Mutating a minibinder against a CheW-like domain-containing protein

Target sequence, possibly a single domain of the CheW-like domain-containing protein: MDEADEAIRKQSDEAILVIFTLDSGLYGVDVSQVREITNMRDTTPIPNTSYYVDGVTNLRGQVTTVTDLRRKFGLPEKDKDDSSRMIVVEPDGVPVGMVVDSVSEVLRMPTKEIEAIPEILAESAAGTDIDSEYIKGVGKLNGGELLILLDLEKVVAAA

Starting minibinder, 63 residues: NEFDEEKLKMLLRIVRIFARAYDDDDDDDGEEFEEFWKSLQKALEIEIPLEEFKELLDELANQ

Folding the sequences together gives this model.
């Protein structure tokens, strides 16, 4: 009883998010799903992979696939620079590095301020190429900016 | 008020996640690091002096 009540309260109260950027958009992922964040690393291309897979890199003896999120989301291509970061996640116990333009902050957001995927995002997606199936919800930051929470399982799933 | 164990666990988790995110190639990368430090303090409702925070990250990055 007590464990179930606490788990429900944690899930329904607040989320702690890593906030990152791609192009002109702000995105979030729950910190509980993030293994680590690191600088860009040399990546070894692998033939016959999806167009959004840059290749693999070695993270302290662990071979990690590197996914270019700009390409996966159909955003304009951009050369990686000093602000670029790789977010390493393990949604199925397999590490995948996701390349993003920058990692700007950690944010606590009340779950009630996160809208589930809806018509509102479908109406506002006119200027974006991101498939709504990748989106877990949408939040609004204090400055009025939209924050897109990603469905990590769908983002990193290999086709 | 009492020390919050969940807050400490979350702090250590986040610090481990970011331990190598801002490794200095050129020592002038302080704006991104300070932005992270300020946002973390706000998100967890804690105060930790910058020098102590740097030491914590250095300790965890050496693991």
């Amino acid at each position: 009883m007590d464990e179930a009540d606490e788990a429900i309260r944690k899930q329904s109260d607040e989320a702690i998010l890593v906030i990152f950027t791609l192009d002109s958009g702000l995105y979030g992922v729950d910190v509980s799903q993030v293994r680590e964040i690191t600088n860009m690393r040399d990546t070894t291309p692998i033939p016959n992979t999806s167009y959004y897979v840059d290749g693999v890199t070695n993270l302290r003896g662990q071979v990690t696939t590197v996914t270019d999120l700009r390409r996966k989301f159909g955003l304009p291509e951009k050369d990686k620079d000093d602000s670029s970061r790789m977010i390493v996640v393990e949604p199925d116990g397999v590490p995948v590095g996701m390349v993003v333009d920058s990692v700007s902050e950690v944010l606590r957001m009340p779950t009630k301020e996160i809208e589930a995927i809806p018509e509102i995002l479908a109406e506002s997606a006119a200027g974006t190429d991101i498939d709504s199936e990748y989106i877990k919800g949408v939040g609004k930051l204090n400055g009025g900016e939209l924050l897109i929470l990603l469905d990590l399982e769908k983002v990193v799933a290999a086709a | 008020n009492e020390f919050d164990e969940e807050k400490l666990k979350m702090l250590l988790r986040i610090v481990r996640i970011f331990a190598r995110a801002y490794d200095d190639d050129d020592d002038d990368d302080g704006e991104e690091f300070e932005e992270f430090w300020k946002s973390l303090q706000k998100a967890l409702e804690i105060e930790i002096p910058l020098e102590e925070f740097k030491e914590l990250l250095d300790e965890l990055a050496n693991q």

The target site consisted mostly of strands and loops, with hydrophobic Val18, Ile37, Val103 and Val106 accompanied by charged Arg60, Arg85, Glu105 and Arg108. The binder met it with helices 1 and 2 and the loops following them. All structures and binding effects described here were predicted by computation, and none was measured. Each mutant was built on and compared with the parent sequence, meaning the best design up to that point.

Mutant 1. The predicted effect of F18L+E35S on affinity was strongly detrimental. Phe18, in binder helix 1, had nestled against target Val18, Ile37, Val103 and Val106, while Glu35, in helix 2, had sat near the target's like-charged Glu105. The mutant could not be placed reliably on the target. Leucine may have underfilled the hydrophobic patch, but neither mutation was tested alone.

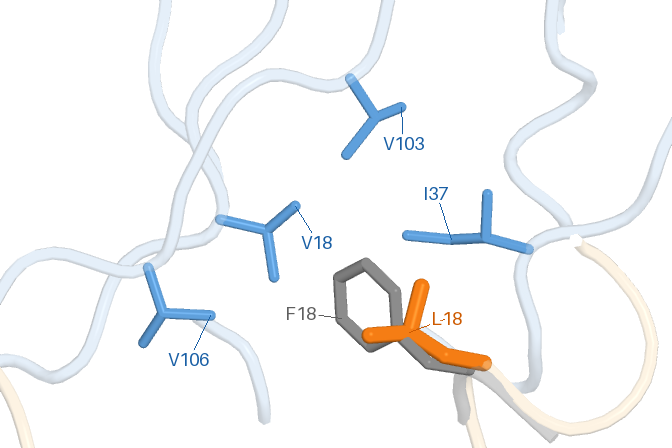
F18L is shown with the old side chain in gray, the new in orange, and target Val18, Ile37, Val103 and Val106 in blue. Here and below, any dashes link polar atoms that lie close in one sampled model; the text counts only contacts that most of the models share.

Mutant 2. Predicted affinity after F18L+D29Q+E35Y was reduced. Besides shrinking Phe18 and replacing Glu35, this removed the charge with which helix 2's Asp29 had paired with target Arg85. No dependable complex emerged, so contacts could not explain why the loss was milder than in mutant 1.

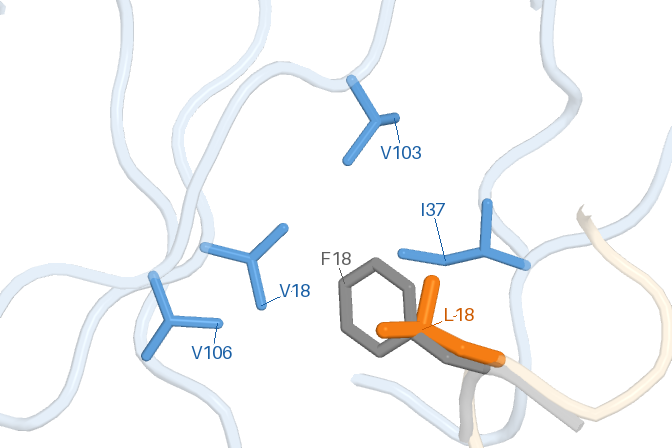
F18L is shown among target Val18, Ile37, Val103 and Val106.

Mutant 3. E6Q+I17Y was predicted to strongly disfavor complex formation. In binder helix 1, Glu6 had made no lasting contact, whereas Ile17 had rested against target Val34, Glu36 and Ile37 and shared a backbone hydrogen bond with Ile37. The mutant's position was uncertain, but a bulky tyrosine could have prevented that close approach.

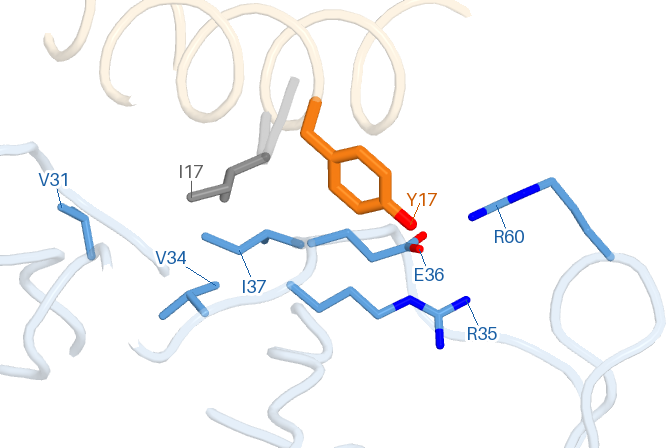
I17Y is overlaid on the parent's pose near target Val34, Glu36 and Ile37.

Mutant 4. With F18K+R20Y+E32R swapped in, the design ended up a much weaker predicted binder, with no well-defined binding mode. Lysine put a charge in place of the binder's hydrophobic Phe18, and E32R reversed a helix 2 charge that had paired with target Arg85. Either might have outweighed any relief from removing binder loop residue Arg20 from beside target Arg60.

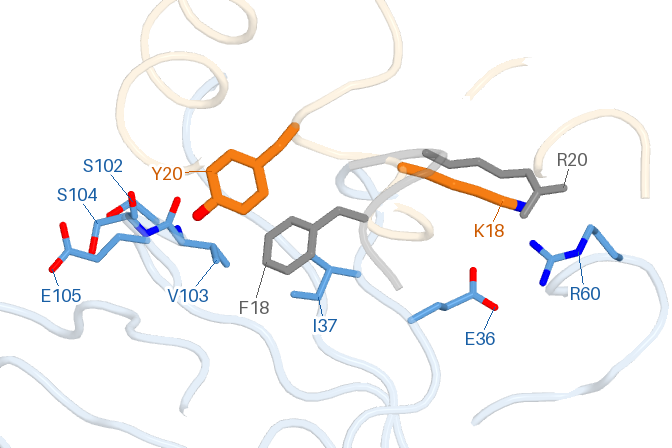
F18K+R20Y is overlaid on the parent's pose near target Ile37, Arg60 and Val103.

Mutant 5. The computed effect of A43R on affinity was severely detrimental. Ala43, in binder helix 2, had fitted against target Val106 and Leu107 while its backbone hydrogen-bonded to Arg108. No reliable arrangement was found for the mutant. Arginine was probably too large here, and target Arg108 may also have repelled it.

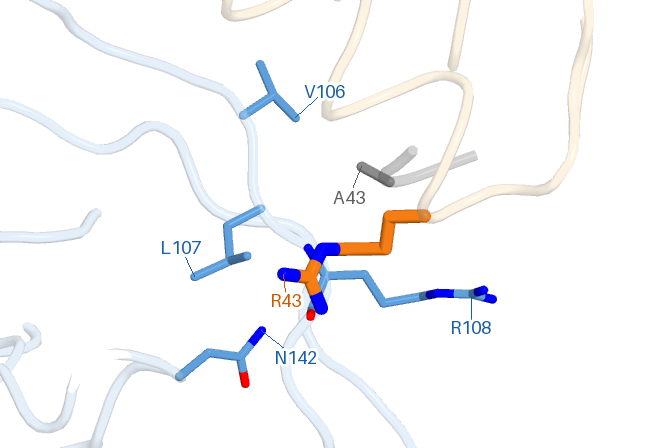
A43R is overlaid on the parent's pose beside target Val106, Leu107 and Arg108.

Mutant 6. Modelled affinity after A21Q+D25N was greatly reduced, and the complex was poorly defined. In the binder's first loop, Asp25 had lacked a steady partner, but Ala21 had touched target Ile37 and made backbone hydrogen bonds to Ile37 and Arg85. The longer glutamine plausibly pushed that backbone away.

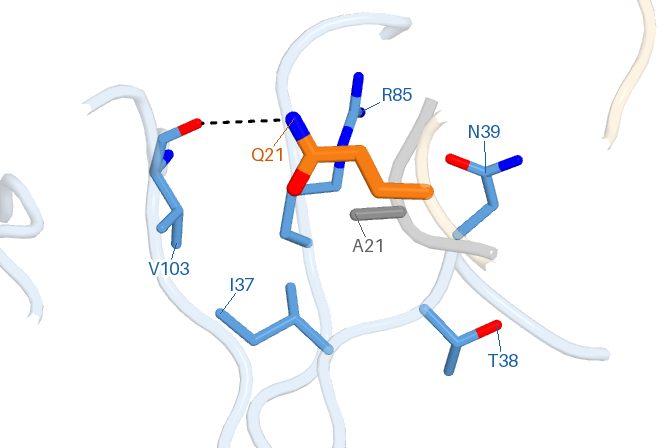
A21Q is shown with target Ile37, Thr38, Asn39 and Arg85.

Mutant 7. Y22M+F36H was expected to heavily disfavor complex formation. Binder loop residue Tyr22 had lain against target Arg85 and hydrogen-bonded to the Val103 backbone, while helix 2's Phe36 had covered target Val106. Methionine lacks the hydroxyl and histidine is more polar than phenylalanine, so either could have contributed. The new contacts could not be established.

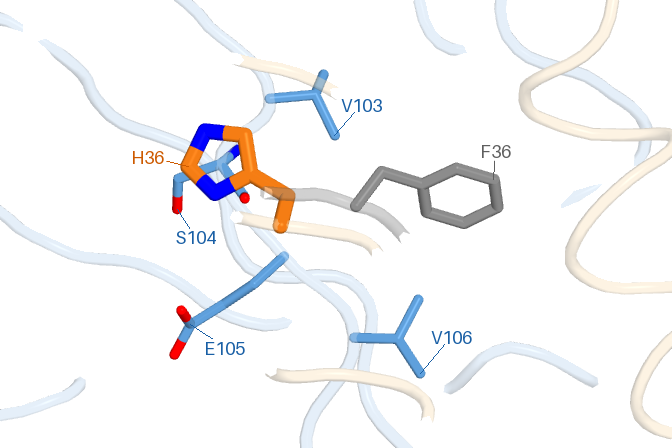
F36H is overlaid on the parent's pose near target Ser104, Glu105 and Val106.

Mutant 8. Swapping in I14L+A21T+A43M gave a far weaker predicted binder, without a trustworthy placement. Leucine reshaped helix 1's Ile14, which had touched target Val106, and both closely fitted binder alanines grew. Crowding would agree with mutants 5 and 6, although the mutations were not separated.

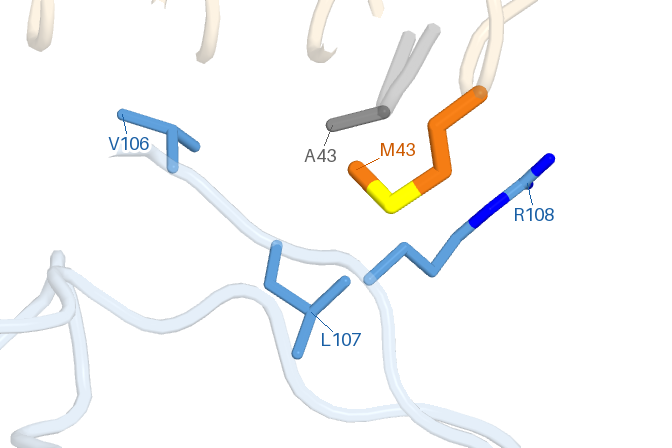
A43M is overlaid on the parent's pose beside target Val106, Leu107 and Arg108.

Mutant 9. The predicted effect of I17E+F18V on affinity was highly detrimental. These helix 1 neighbors had both contacted target Ile37 and, between them, several nearby valines. The mutant's geometry was unresolved, but adding an acid near target Glu36 and shrinking the aromatic side chain probably suited that surface poorly.

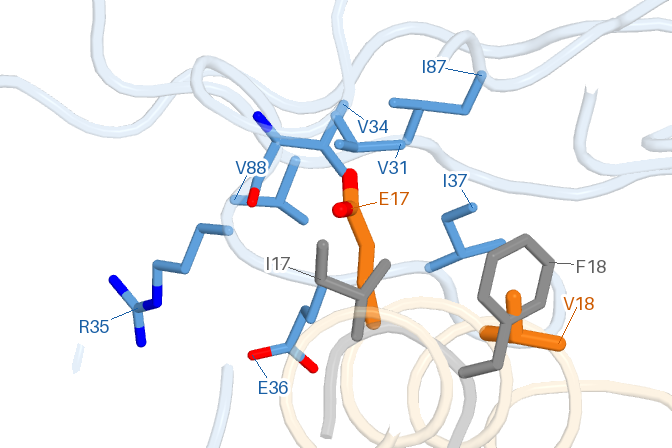
I17E+F18V is overlaid on the parent's pose near target Val34, Glu36 and Ile37.

Mutant 10. Computed affinity after M10W+A43D fell sharply, and no credible complex was obtained. Helix 1's Met10 had leaned on target Ile16 and Val31, where rigid tryptophan may not have fitted. Aspartate added bulk and charge beside target Val106 and Leu107, again suggesting a preference for alanine at binder position 43.

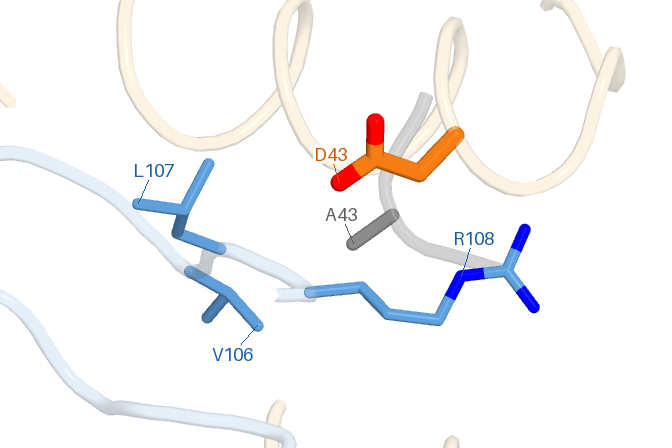
A43D is overlaid on the parent's pose beside target Val106, Leu107 and Arg108.

Mutant 11. E6D+L40P was predicted to disfavor complex formation. Binder Glu6 had no steady partner, and Leu40 had only grazed target Val106. The mutant's placement was doubtful, but proline lacks the backbone hydrogen a helix needs and may have distorted helix 2. The starting design remained the parent sequence.

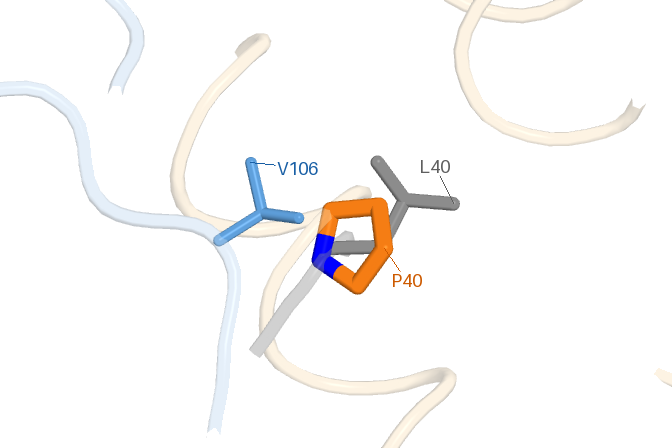
L40P is shown beside target Val106.

Mutant 12. With F36L swapped in, the design ended up a much stronger predicted binder and became the parent sequence. Where Phe36 had pressed on target Val106, Leu36 made a backbone-to-backbone hydrogen bond with target Ser104. Binder Ile14 also lost its Val106 contact. A smaller, ring-free hydrophobic side chain may have let helix 2 settle more favorably against the target.

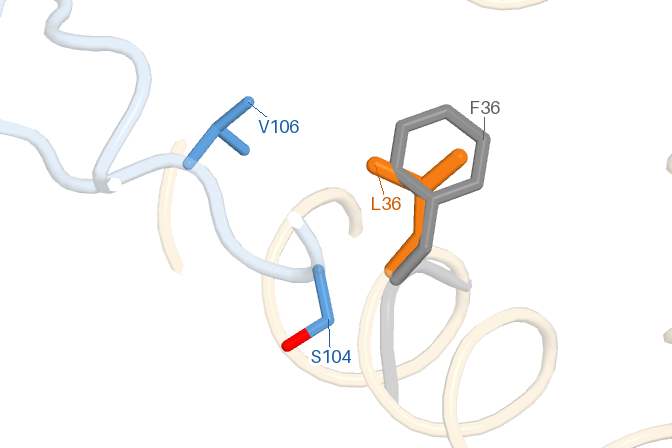
F36L is shown with target Ser104 and Val106.

Mutant 13. The modelled effect of D23E+D27E on affinity was beneficial, and both mutations were carried forward. Binder loop residue Asp23 had hydrogen-bonded to target Asn39, which Glu23 merely brushed. Position 27, in helix 2, had no steady contact before or after. Both mutations kept their charge, and the contacts did not explain the gain.

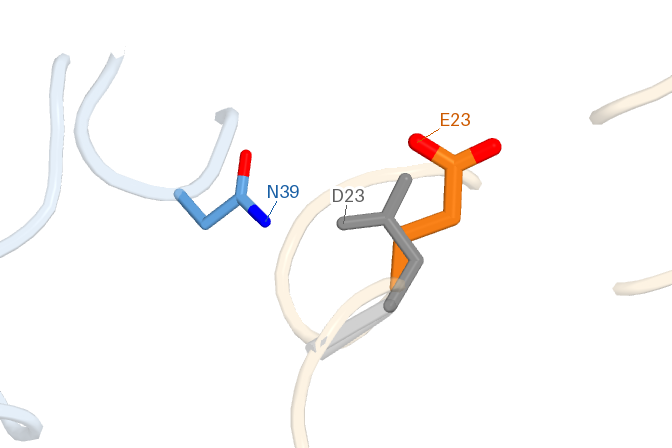
D23E is shown beside target Asn39.

Mutant 14. Predicted affinity after E5K+L40V was improved, making this the parent sequence. Position 5, in helix 1, made no lasting contact either way. Binder Val40 lay against target Val106, as Leu40 had in the parent, while binder Ile14 regained contact with that valine and Ala43 lost it. Repacking may have helped, though the charge reversal could also have contributed.

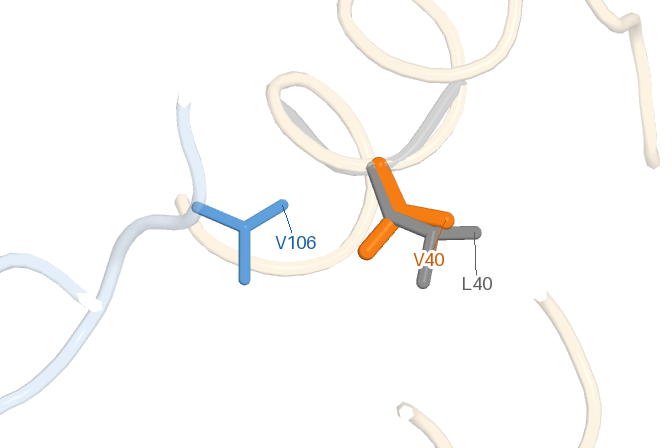
L40V is shown beside target Val106.

Mutant 15. D28Q+E35K was expected to leave complex formation essentially unaffected and was not kept. In helix 2, Gln28 hydrogen-bonded to target Asp82, where Asp28 had lacked a partner. Lys35 lay against target Ser104 and Glu105, giving up both Glu35's hydrogen bond to Ser104 and its like-charge pairing with Glu105. Binder Asp29 recovered its salt bridge to target Arg85, without evident net benefit.

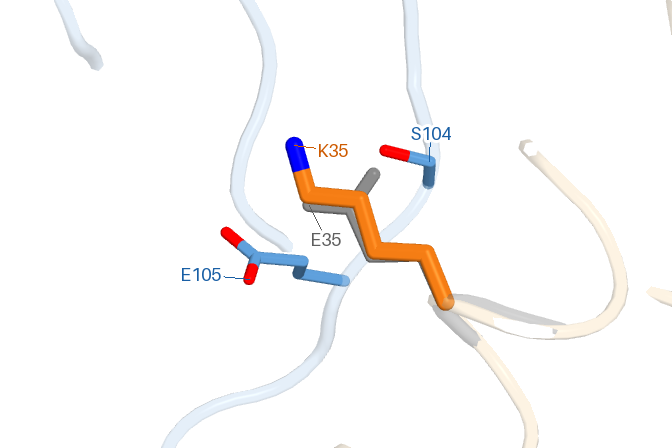
E35K is shown with target Ser104 and Glu105.

Mutant 16. With E35K alone swapped in, the design was predicted to bind much like the parent sequence, which was retained. Lys35 touched target Glu105 without forming a salt bridge, and the hydrogen bond to target Ser104 disappeared. That loss may have offset the relief from repulsion.

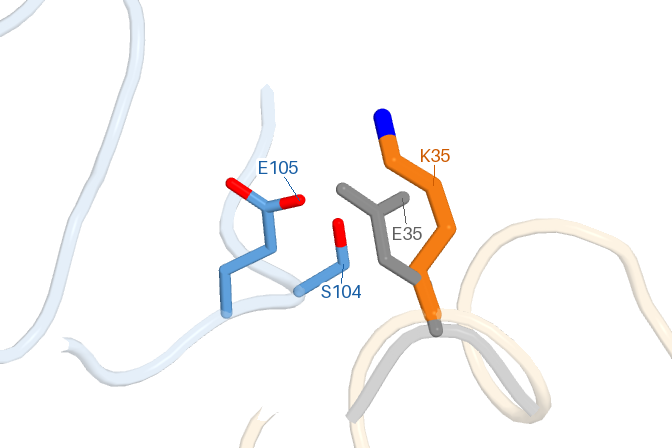
E35K is shown beside target Ser104 and Glu105.

Mutant 17. The computed effect of E35V+S39M on affinity was strongly detrimental, and the binding mode became uncertain. Helix 2's Ser39 had tucked against target Glu105 and Val106, hydrogen-bonding to the Val106 backbone. Methionine is larger and has no hydroxyl. Since binder position 35 had tolerated lysine, S39M seemed the likelier cause, although valine could not be cleared.

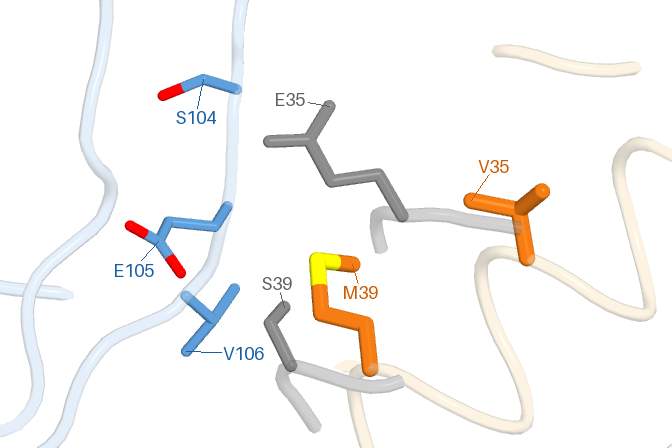
E35V+S39M is shown with target Ser104, Glu105 and Val106.

Mutant 18. Modelled affinity after D25E+D28Q+F33I was improved, and all three joined the parent sequence. Binder Gln28 now touched target Asp82 and hydrogen-bonded to Ser83. Loop position 25 lost a glancing contact with target Asn39, and helix 2's position 33 remained without a steady partner. Elsewhere, binder Asp29 regained target Arg85 and Glu35 met target Glu105, while binder Asp26 neared like-charged Asp82, Ile17 left target Val31, and Tyr22 released target Arg85 and Val103. No single mutation could be credited, especially as D28Q and that salt bridge had also appeared in mutant 15.

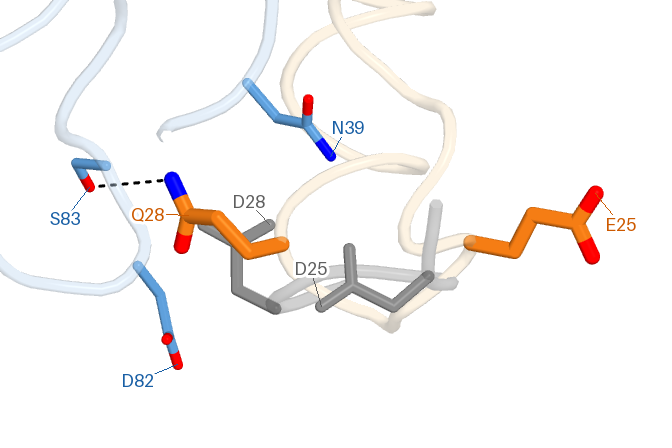
D25E+D28Q is shown with target Asn39, Asp82 and Ser83.

Mutant 19. N62Q was predicted to leave complex formation about the same and was not carried forward. Neither amide at this helix 3 position made a lasting target contact, which probably explains the indifference.

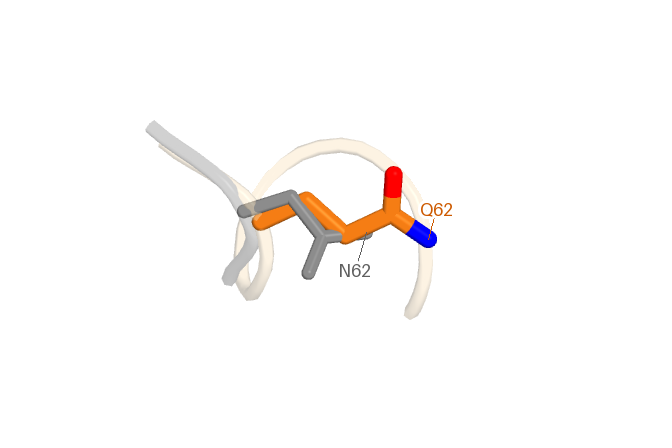
N62Q is shown with no target residue close enough to draw.

The best design was mutant 18, carrying E5K+D23E+D25E+D27E+D28Q+F33I+F36L+L40V. Its interface was modelled with confidence, and its predicted binding far surpassed the starting design's.

Final sequence: NEFDKEKLKMLLRIVRIFARAYEDEDEQDGEEIEELWKSVQKALEIEIPLEEFKELLDELANQ

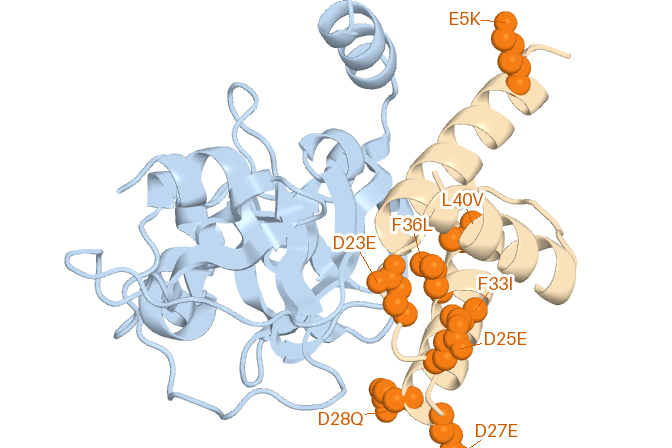
The final complex is shown with the target in pale blue, the binder in pale orange, and side chains differing from the start as orange spheres.

Overall, the predictions favored a hydrophobic face on binder helix 1, with Met10 against target Ile16 and Val31, Ile14 against Val106, and Ile17 and aromatic Phe18 around Ile37. On helix 2 they favored moderate aliphatic side chains, Leu36 and Val40, although only F36L showed a benefit in isolation. Small binder residues Ala21, Ser39 and Ala43 suited the places where hydrogen bonds involved backbone atoms. Binder Asp29 and Glu32 supplied acidic partners for target Arg85, as Glu45 did for target Arg108, while position 35 accepted glutamate or lysine.

The predictions argued against enlarging those small residues, shrinking or charging Phe18, putting tyrosine or an acid at position 17, removing the acids facing target Arg85, or placing proline in helix 2. Apart from A43R, these cautions were inferred from mutants carrying several mutations at once.